Mutating a minibinder against a sigma-70 region 4 protein

The target was a Weissella protein containing an RNA polymerase sigma-70 region 4 domain. Its site was largely helical, with neighbouring loops, and mixed nonpolar side chains with charged ones. All structures and binding outcomes described here were computed, and none was measured in an experiment.

Target sequence: MAISKIFYEYFSGRYSINLKLCDITLNRLNISDATASVYNELKELINRQSETIETTLKVFPKDNQDIITKSYGKDKLTADALAKMYNTTPNHINKVRQKFTQSYKKNGGDVTSHHDILAKLH

Starting binder, 81 residues: SEEVRRRREALDEAVGRITHSLLELLTAGELDEDDVDEFGELTDEYVERGRRLDAFALRVIAEIERALDAADAEEAADAAQ

Backbone model:
Amino acid sequence: MAISKIFYEYFSGRYSINLKLCDITLNRLNISDATASVYNELKELINRQSETIETTLKVFPKDNQDIITKSYGKDKLTADALAKMYNTTPNHINKVRQKFTQSYKKNGGDVTSHHDILAKLH
Amino acid sequence: SEEVRRRREALDEAVGRITHSLLELLTAGELDEDDVDEFGELTDEYVERGRRLDAFALRVIAEIERALDAADAEEAADAAQ
Repeated sequence: MAISKIFYEYFSGRYSINLKLCDITLNRLNISDATASVYNELKELINRQSETIETTLKVFPKDNQDIITKSYGKDKLTADALAKMYNTTPNHINKVRQKFTQSYKKNGGDVTSHHDILAKLH
Repeated sequence: SEEVRRRREALDEAVGRITHSLLELLTAGELDEDDVDEFGELTDEYVERGRRLDAFALRVIAEIERALDAADAEEAADAAQ
């Protein structure tokens, strides 16, 4: 699922690594305008996706924010584990995840793949 | 020197190639968590070492400036005799 991959890469910290690598390349002594444009486009995409994730997340109840961050973070807690933690059902956990995905889309969340941007470099 | 500049440019190009390759691996989606953690740590180390090198260079410049000021003050004191 493409949107769930965006959430995973954001909450697991992969986006932070990608931003640092973009900055390393953009700070090179010699970089073509065409190459710099692609890396700036990738940074802008990462920042847009990150901002939409955070604005979407912040309007959720605090417990649901925790469910989302733990669902997609490095721990990758299952719906069963989260259901036990919150004294609820796995179906409720899955509905929280589904509502987050729907809210990201409703907020205009960008679904462009970072790999598709990098492919412009050949 | 021309040779020094050429070697810096070659190193700069290598940094670009390595960074691009890491971004391709990270964004391709097949990398396991151990490799992601390793690349994240290496990236963080590279950024931190660059920051430390900048701080070291500023400190060296400050030491040179203090030494030049001390030499100027010594000349002024000698001329006053």

The binder began with its first helix against target Ile17, Leu21, Arg28, Tyr39 and Leu118. The following loop reached target Arg14, Lys74 and Lys76, and the second helix met target Lys20 and Ile24. Every mutation below was made in the binder, on the best design so far, which at first was the starting sequence.

1. Glu9Ala, Glu13Gln and Ala28Ser changed first-helix residues that only grazed the target: Glu9 at Asn30, Glu13 at Arg28, and Ala28 at Lys5 and His115. With these mutations, predicted binding held steady, and they were not kept. Ala9 made no lasting contact, while Gln13 brushed target Arg28 and Ser28 brushed target Lys5. Such marginal contacts probably contributed little in either form.

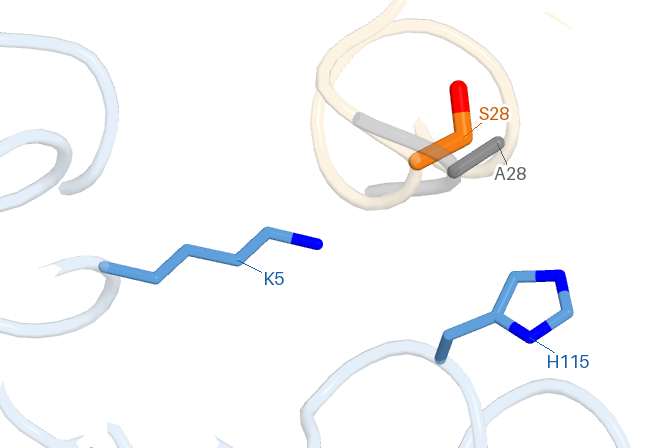
Ala28Ser near target Lys5 and His115, with the old side chain gray, the new one orange and target residues blue. Each close-up shows one of several predicted models, with close polar atoms joined by dashes; only those that persist from model to model count as bonds in the text.

2. Thr19Trp replaced a first-helix threonine that packed against target Leu21. The mutant was set against the best design so far, and its predicted binding was inferior. The model could not place it reliably on the target. The bulky indole ring probably needed more room than this position offered.

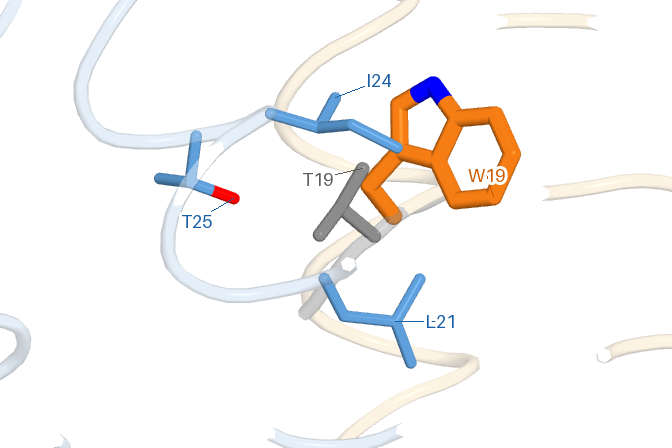
Thr19Trp with target Leu21, Ile24 and Thr25.

3. Glu63Ile altered a second-helix residue with no lasting target contact. The mutant's predicted affinity came out behind that of the best design so far. Its placement was uncertain, and the contacts did not explain the loss.

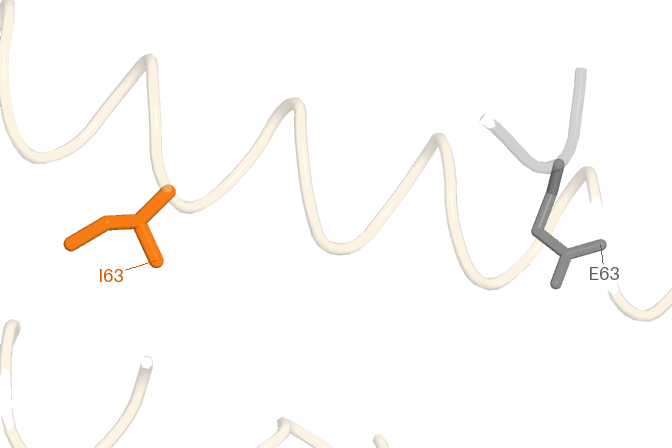
Glu63Ile, laid onto the earlier design's pose, with no target residue near enough to draw.

4. Ala28Ser was tried alone, at the alanine that grazed target Lys5 and His115. Carrying it, the binder formed a modelled interaction that roughly matched that of the best design so far, which stayed in place. Ser28 only brushed target His115, so the added hydroxyl apparently found no useful partner.

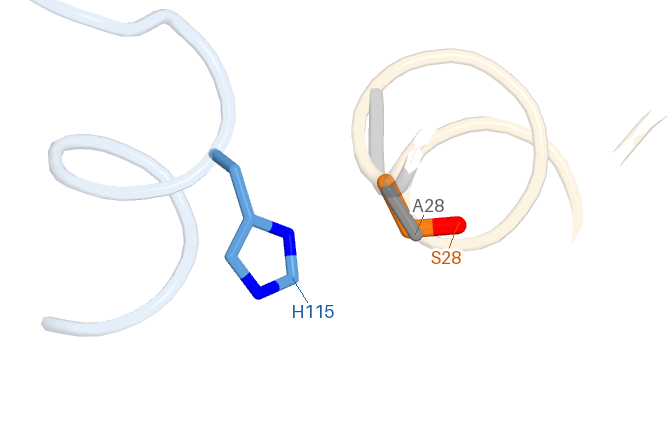
Ala28Ser beside target His115.

5. Asp12Gln, Gly16Tyr and Val47Met were combined. Asp12, in the first helix, formed a salt bridge with target Arg28, packed against Arg28 and Leu29, and hydrogen-bonded along the Arg28 to Asn30 loop. Gly16 grazed target Arg28, and Val47, in the second helix, rested on target Ile24. Predicted association was disfavored relative to the best design so far, and no dependable binding arrangement emerged. Lost charge at position 12 or added bulk at any of the positions could have been responsible.

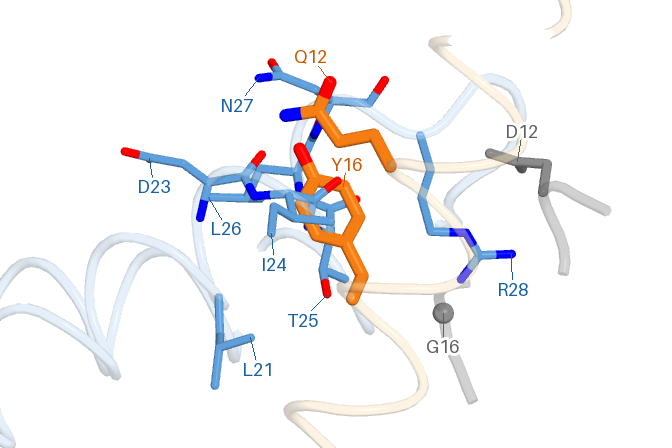
Asp12Gln and Gly16Tyr, laid onto the earlier design's pose, near target Leu21 and Asp23 through Arg28.

6. Asp12Glu lengthened the acid that held the target's Arg28 loop. It came with Glu24Trp, where the glutamate skimmed target His115 and Leu118, and Gly40Phe, where a loop glycine skimmed target Ile17. With these mutations, predicted binding weakened, and the position on the target became uncertain. Every side chain had grown, so crowding was plausible, but no single mutation could be blamed.

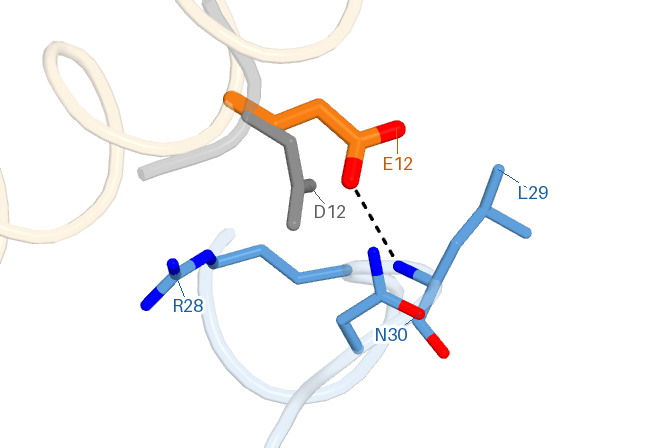
Asp12Glu with target Arg28, Leu29 and Asn30.

7. Thr19Asn changed the residue packed against target Leu21. Compared with the best design so far, the mutant's computed binding proved inferior, and the model gave no trustworthy complex. Asparagine is close to threonine in size but more polar, and it lacks the methyl group. Together with mutant 2, this suggested that both size and polarity mattered here.

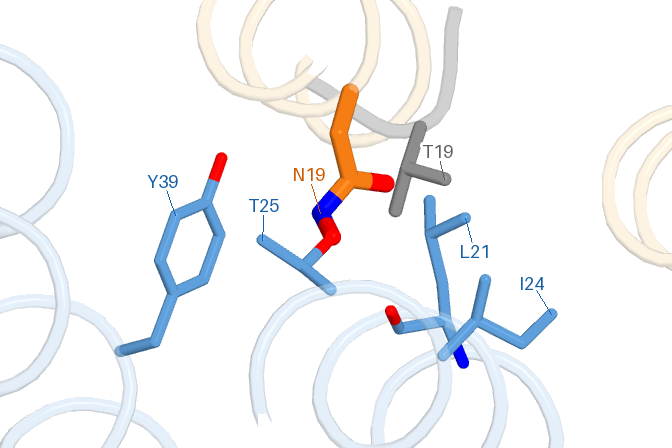
Thr19Asn among target Leu21, Ile24, Thr25 and Tyr39.

8. Leu23Tyr, Glu24Lys and Glu33Asp were made together. Leu23, in the first helix, packed against target Asn18, Leu21, Tyr39 and Leu118, and Glu24 skimmed target His115 and Leu118. Loop residue Glu33 hydrogen-bonded to target Tyr8 and formed salt bridges with target Arg14 and Lys76. Predicted affinity came out about even, and the mutant was not retained. Tyr23 gave up target Tyr39 but reached target Cys22 and Leu42 and hydrogen-bonded to His114. Lys24 brushed target Leu118, and the shorter Asp33 traded its polar links for packing on target Lys74. Binder Thr27 lost target His114 and His115, and binder Thr43 lost target Leu21. Gains and losses may have cancelled.

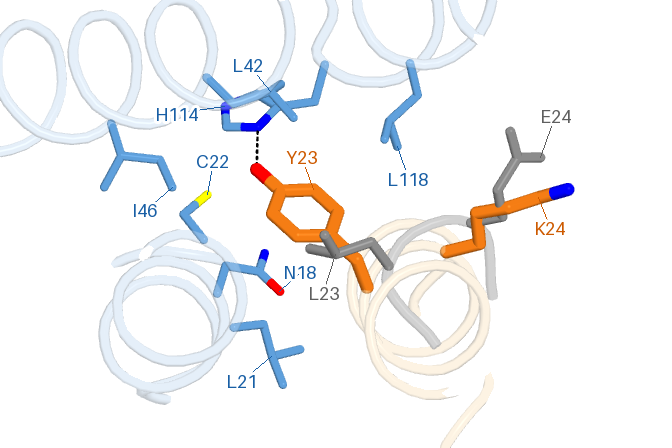
Leu23Tyr and Glu24Lys near target Asn18, Leu21, Cys22, Leu42, His114 and Leu118.

9. Leu23Asn alone replaced the leucine lying among target Asn18, Leu21, Tyr39 and Leu118. The modelled interaction was weaker than that of the best design so far, with no reliable placement. Tyrosine, though it carries a hydroxyl, had offered a broad nonpolar face here. A short amide probably could not cover the same greasy surface.

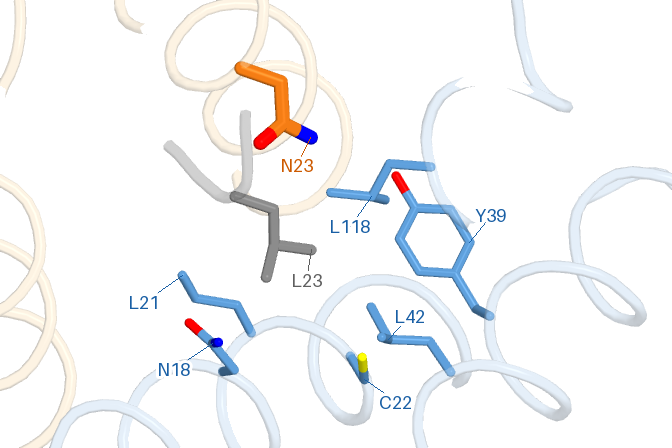
Leu23Asn, laid onto the earlier design's pose, among target Asn18, Leu21, Tyr39 and Leu118.

10. Thr19Leu, Thr43Tyr and Tyr46Phe changed residues along one target helix. Thr19 touched target Leu21, loop residue Thr43 touched target Lys20 and Leu21, and second-helix Tyr46 touched target Ile24. Association was predicted to be less favorable than for the best design so far, and the complex was poorly defined. Enlarging both threonines may have crowded target Leu21, although the mutations were not separated.

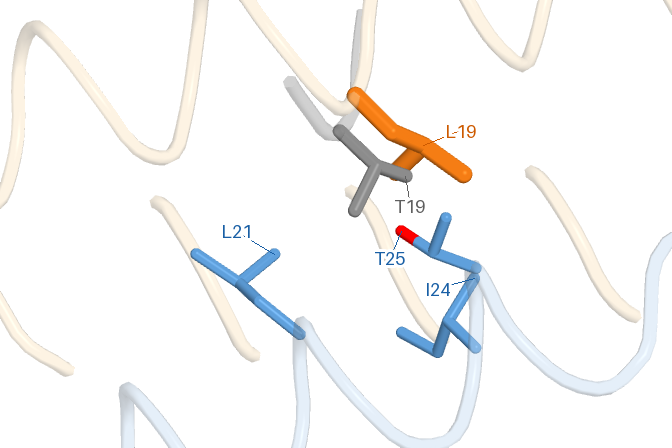
Thr19Leu with target Leu21, Ile24 and Thr25.

11. Leu23Met, Glu24Asp and Asp37Glu each conserved chemical class. Leu23 packed among target Asn18, Leu21, Tyr39 and Leu118, Glu24 grazed target His115 and Leu118, and loop residue Asp37 formed a salt bridge with target Lys74. With this set, predicted binding weakened, and the model settled on no clear arrangement. Shape and reach evidently could matter even when polarity and charge were preserved, though the responsible position was unknown.

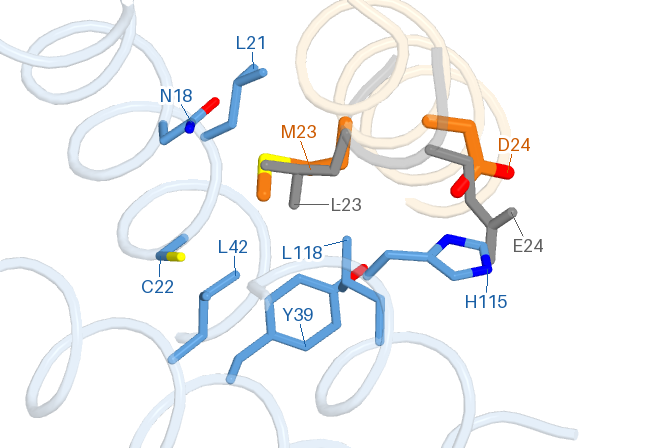
Leu23Met and Glu24Asp near target Asn18, Leu21, Tyr39, His115 and Leu118.

12. Thr19Val exchanged a hydroxyl for a methyl group in the residue touching target Leu21. Set against the best design so far, the mutant showed superior predicted binding and took its place. Val19 packed against target Ile24 and Thr25 as well as Leu21, and binder Glu13 gained a salt bridge with target Arg28. Valine keeps the compact, branched shape of threonine, so it probably suited the nonpolar surroundings without crowding them.

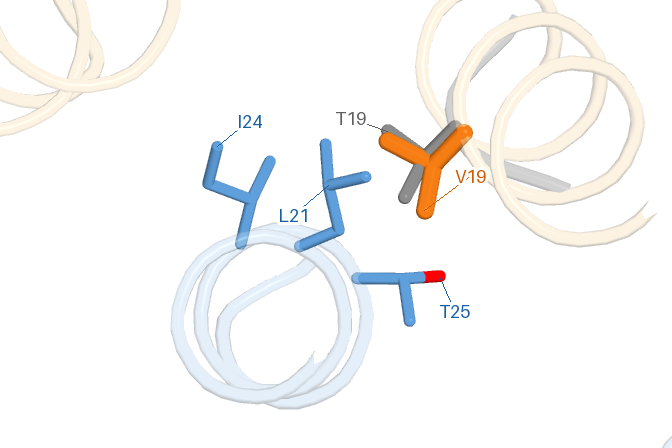
Thr19Val with target Leu21, Ile24 and Thr25.

13. Asp12Glu was made alone in the Val19 design, at the aspartate bonded to the target's Arg28 to Asn30 loop. Its predicted affinity came out far behind, and it could not be positioned with confidence. Since the charge was unchanged, the extra methylene probably moved the carboxylate out of register with the loop's backbone. This mutation may also have contributed to the result for mutant 6.

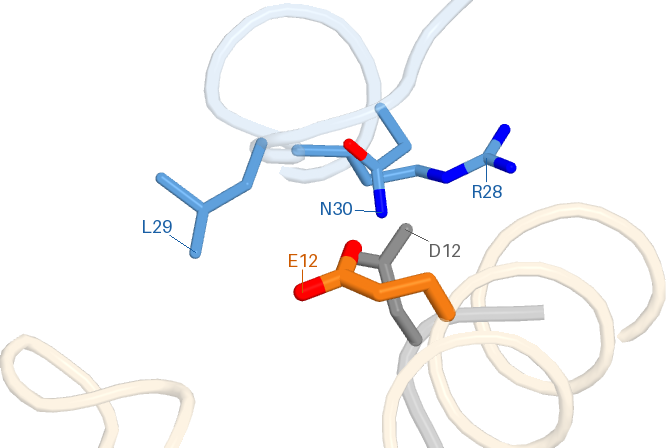
Asp12Glu beside target Arg28, Leu29 and Asn30.

14. Glu13Lys, Leu23Asn and Asp37Glu altered the salt bridge to target Arg28, the packing around target Leu21 and Leu118, and the salt bridge to target Lys74, respectively. The modelled interaction was much weaker than that of the best design so far, with no credible placement. Leu23Asn had already been unfavorable alone, and a lysine facing an arginine may have added repulsion.

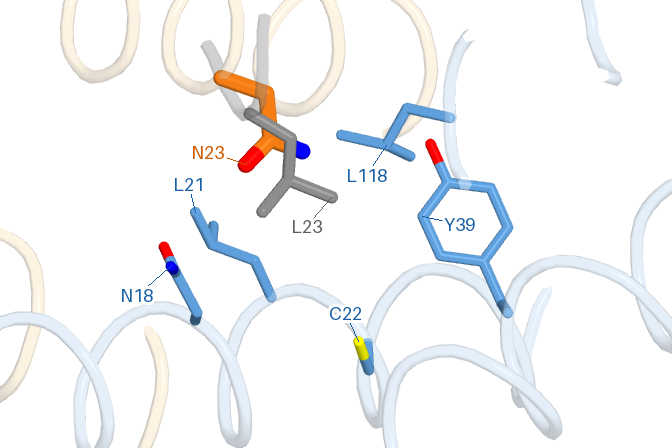
Leu23Asn among target Asn18, Leu21, Cys22, Tyr39 and Leu118.

15. Asp12Leu, Val19His and Leu23Lys all fell in the first helix. Asp12 held the target's Arg28 loop, Val19 touched target Leu21, Ile24 and Thr25, and Leu23 touched target Asn18, Leu21, Tyr39 and Leu118. Predicted association was strongly disfavored, and no reliable complex formed in the model. The mutations put a nonpolar group at a polar site and polar groups at nonpolar sites, and any of these mismatches could have counted.

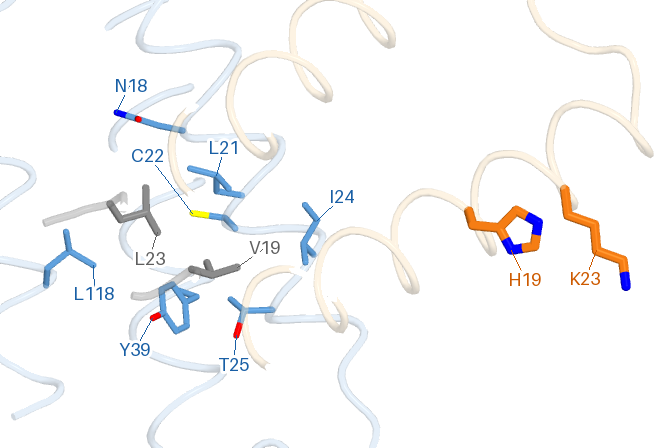
Leu23Lys and Val19His, laid onto the earlier design's pose, near target Asn18, Leu21, Ile24, Thr25, Tyr39 and Leu118.

16. Val19Tyr replaced the valine nestled against target Leu21, Ile24 and Thr25. With this mutation, predicted binding weakened sharply, and the binder's placement became doubtful. As with tryptophan, an aromatic ring was probably too large for the space.

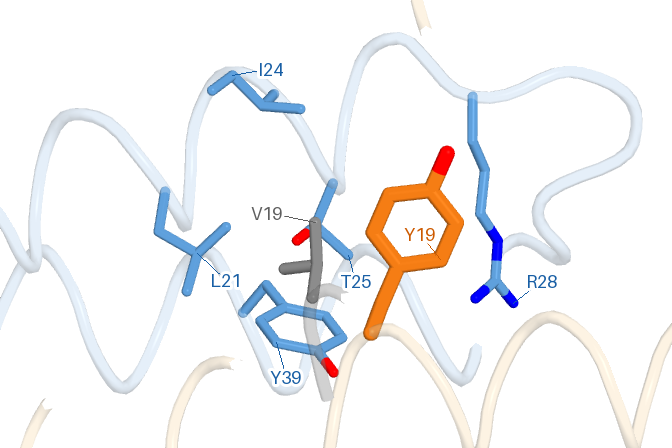
Val19Tyr with target Leu21, Ile24, Thr25, Arg28 and Tyr39.

17. Glu9Thr, Glu13Asp and Leu23Asn were combined. Glu9 grazed target Asn30, Glu13 paired with target Arg28, and Leu23 packed in the patch around target Leu21 and Leu118. Against the best design so far, computed binding was far inferior, and the complex was again ill defined. Asn23 was the likeliest cause given mutant 9, although Asp13 may also have been too short to reach the arginine.

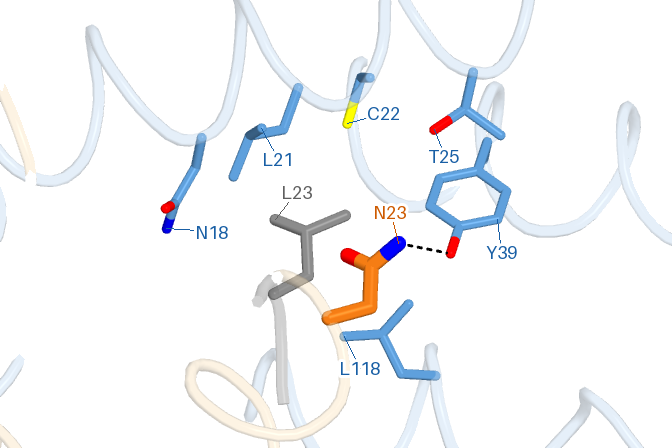
Leu23Asn near target Asn18, Leu21, Thr25, Tyr39 and Leu118.

18. Val36Ile enlarged a loop residue that packed against target Arg14. The mutant's predicted affinity came out behind that of the best design so far, and its position on the target was unresolved. One extra carbon may have disturbed the loop's fit, but the contacts gave no firm explanation.

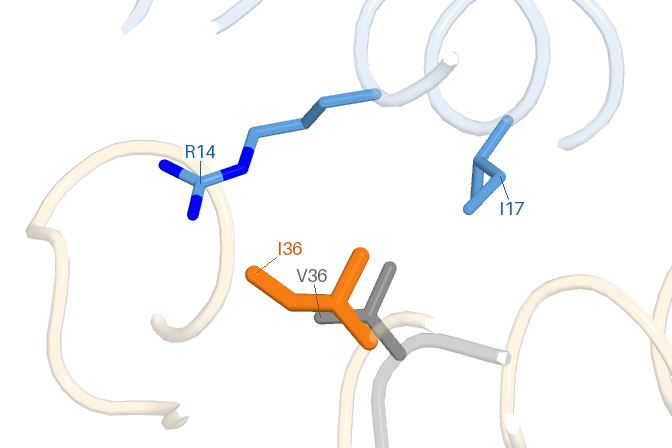
Val36Ile with target Arg14 and Ile17.

19. Val15Ile, Leu31Tyr and Leu58Glu spanned the binder. First-helix Val15 grazed target Ile24 and Arg28, loop residue Leu31 made a backbone hydrogen bond with target Arg14, and second-helix Leu58 had no lasting contact. Carrying these mutations, the binder formed a far stronger predicted interaction and became the best design so far. It also shifted on the target. Ile15 packed against target Arg28, Tyr31 hydrogen-bonded to target Ser113 and Asp116, and Glu58 packed against target Ile17. Binder Leu26 gained packing and a backbone hydrogen bond with target Arg14, and binder Gly29 gained a backbone hydrogen bond with target Lys5. Binder Glu13, Val19 and Val36 lost their links to target Arg28, Ile24 and Arg14, respectively. The gain probably reflected this broad rearrangement, and no single mutation could be credited.

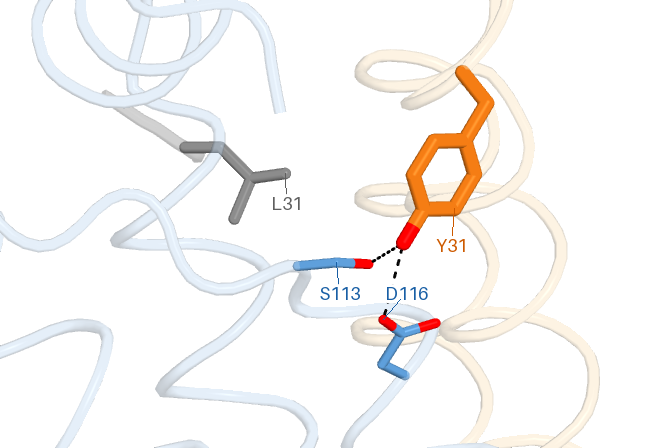
Leu31Tyr with target Ser113 and Asp116, the old binder laid onto the new pose.

Mutant 19 was the best design overall. It carried Val15Ile, Thr19Val, Leu31Tyr and Leu58Glu, and was predicted to bind far better than the starting design, with a confidently modelled interface.

Final binder: SEEVRRRREALDEAIGRIVHSLLELLTAGEYDEDDVDEFGELTDEYVERGRRLDAFAERVIAEIERALDAADAEEAADAAQ

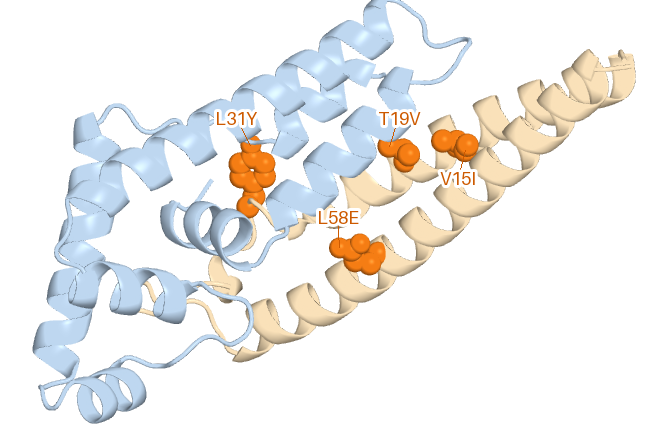
The final complex, with the target pale blue, the binder pale orange and side chains that differ from the start as orange spheres.

The predictions favored a first helix with three well-fitted anchors. Position 12 called for aspartate, a short acid that paired with target Arg28 and bonded to the adjacent backbone. Position 19 did best with small, branched, nonpolar valine against target Leu21 and Thr25. Position 23 called for a substantial nonpolar surface against target Leu21 and Leu118, supplied by leucine, with tyrosine tolerated in one combination.

Around this core, the predictions favored Ile15, Tyr31 and Glu58 as a set. In that arrangement the binder's loop met target Lys5 and Ser113 through Asp116, and binder Ile61 and Ile64 covered target Ile24. Binder acids answered the target's basic residues: Asp35 at Lys5, Glu41 at Lys76 and Arg97, Asp44 at Lys76, Asp54 at Arg14, and Glu65 at Lys20. These pairings were not tested individually.

The predictions argued against lengthening Asp12, placing an aromatic ring or an amide at position 19, and placing asparagine at position 23. Isoleucine at positions 36 and 63 was also disfavored in the designs where it was tried, for less clear reasons.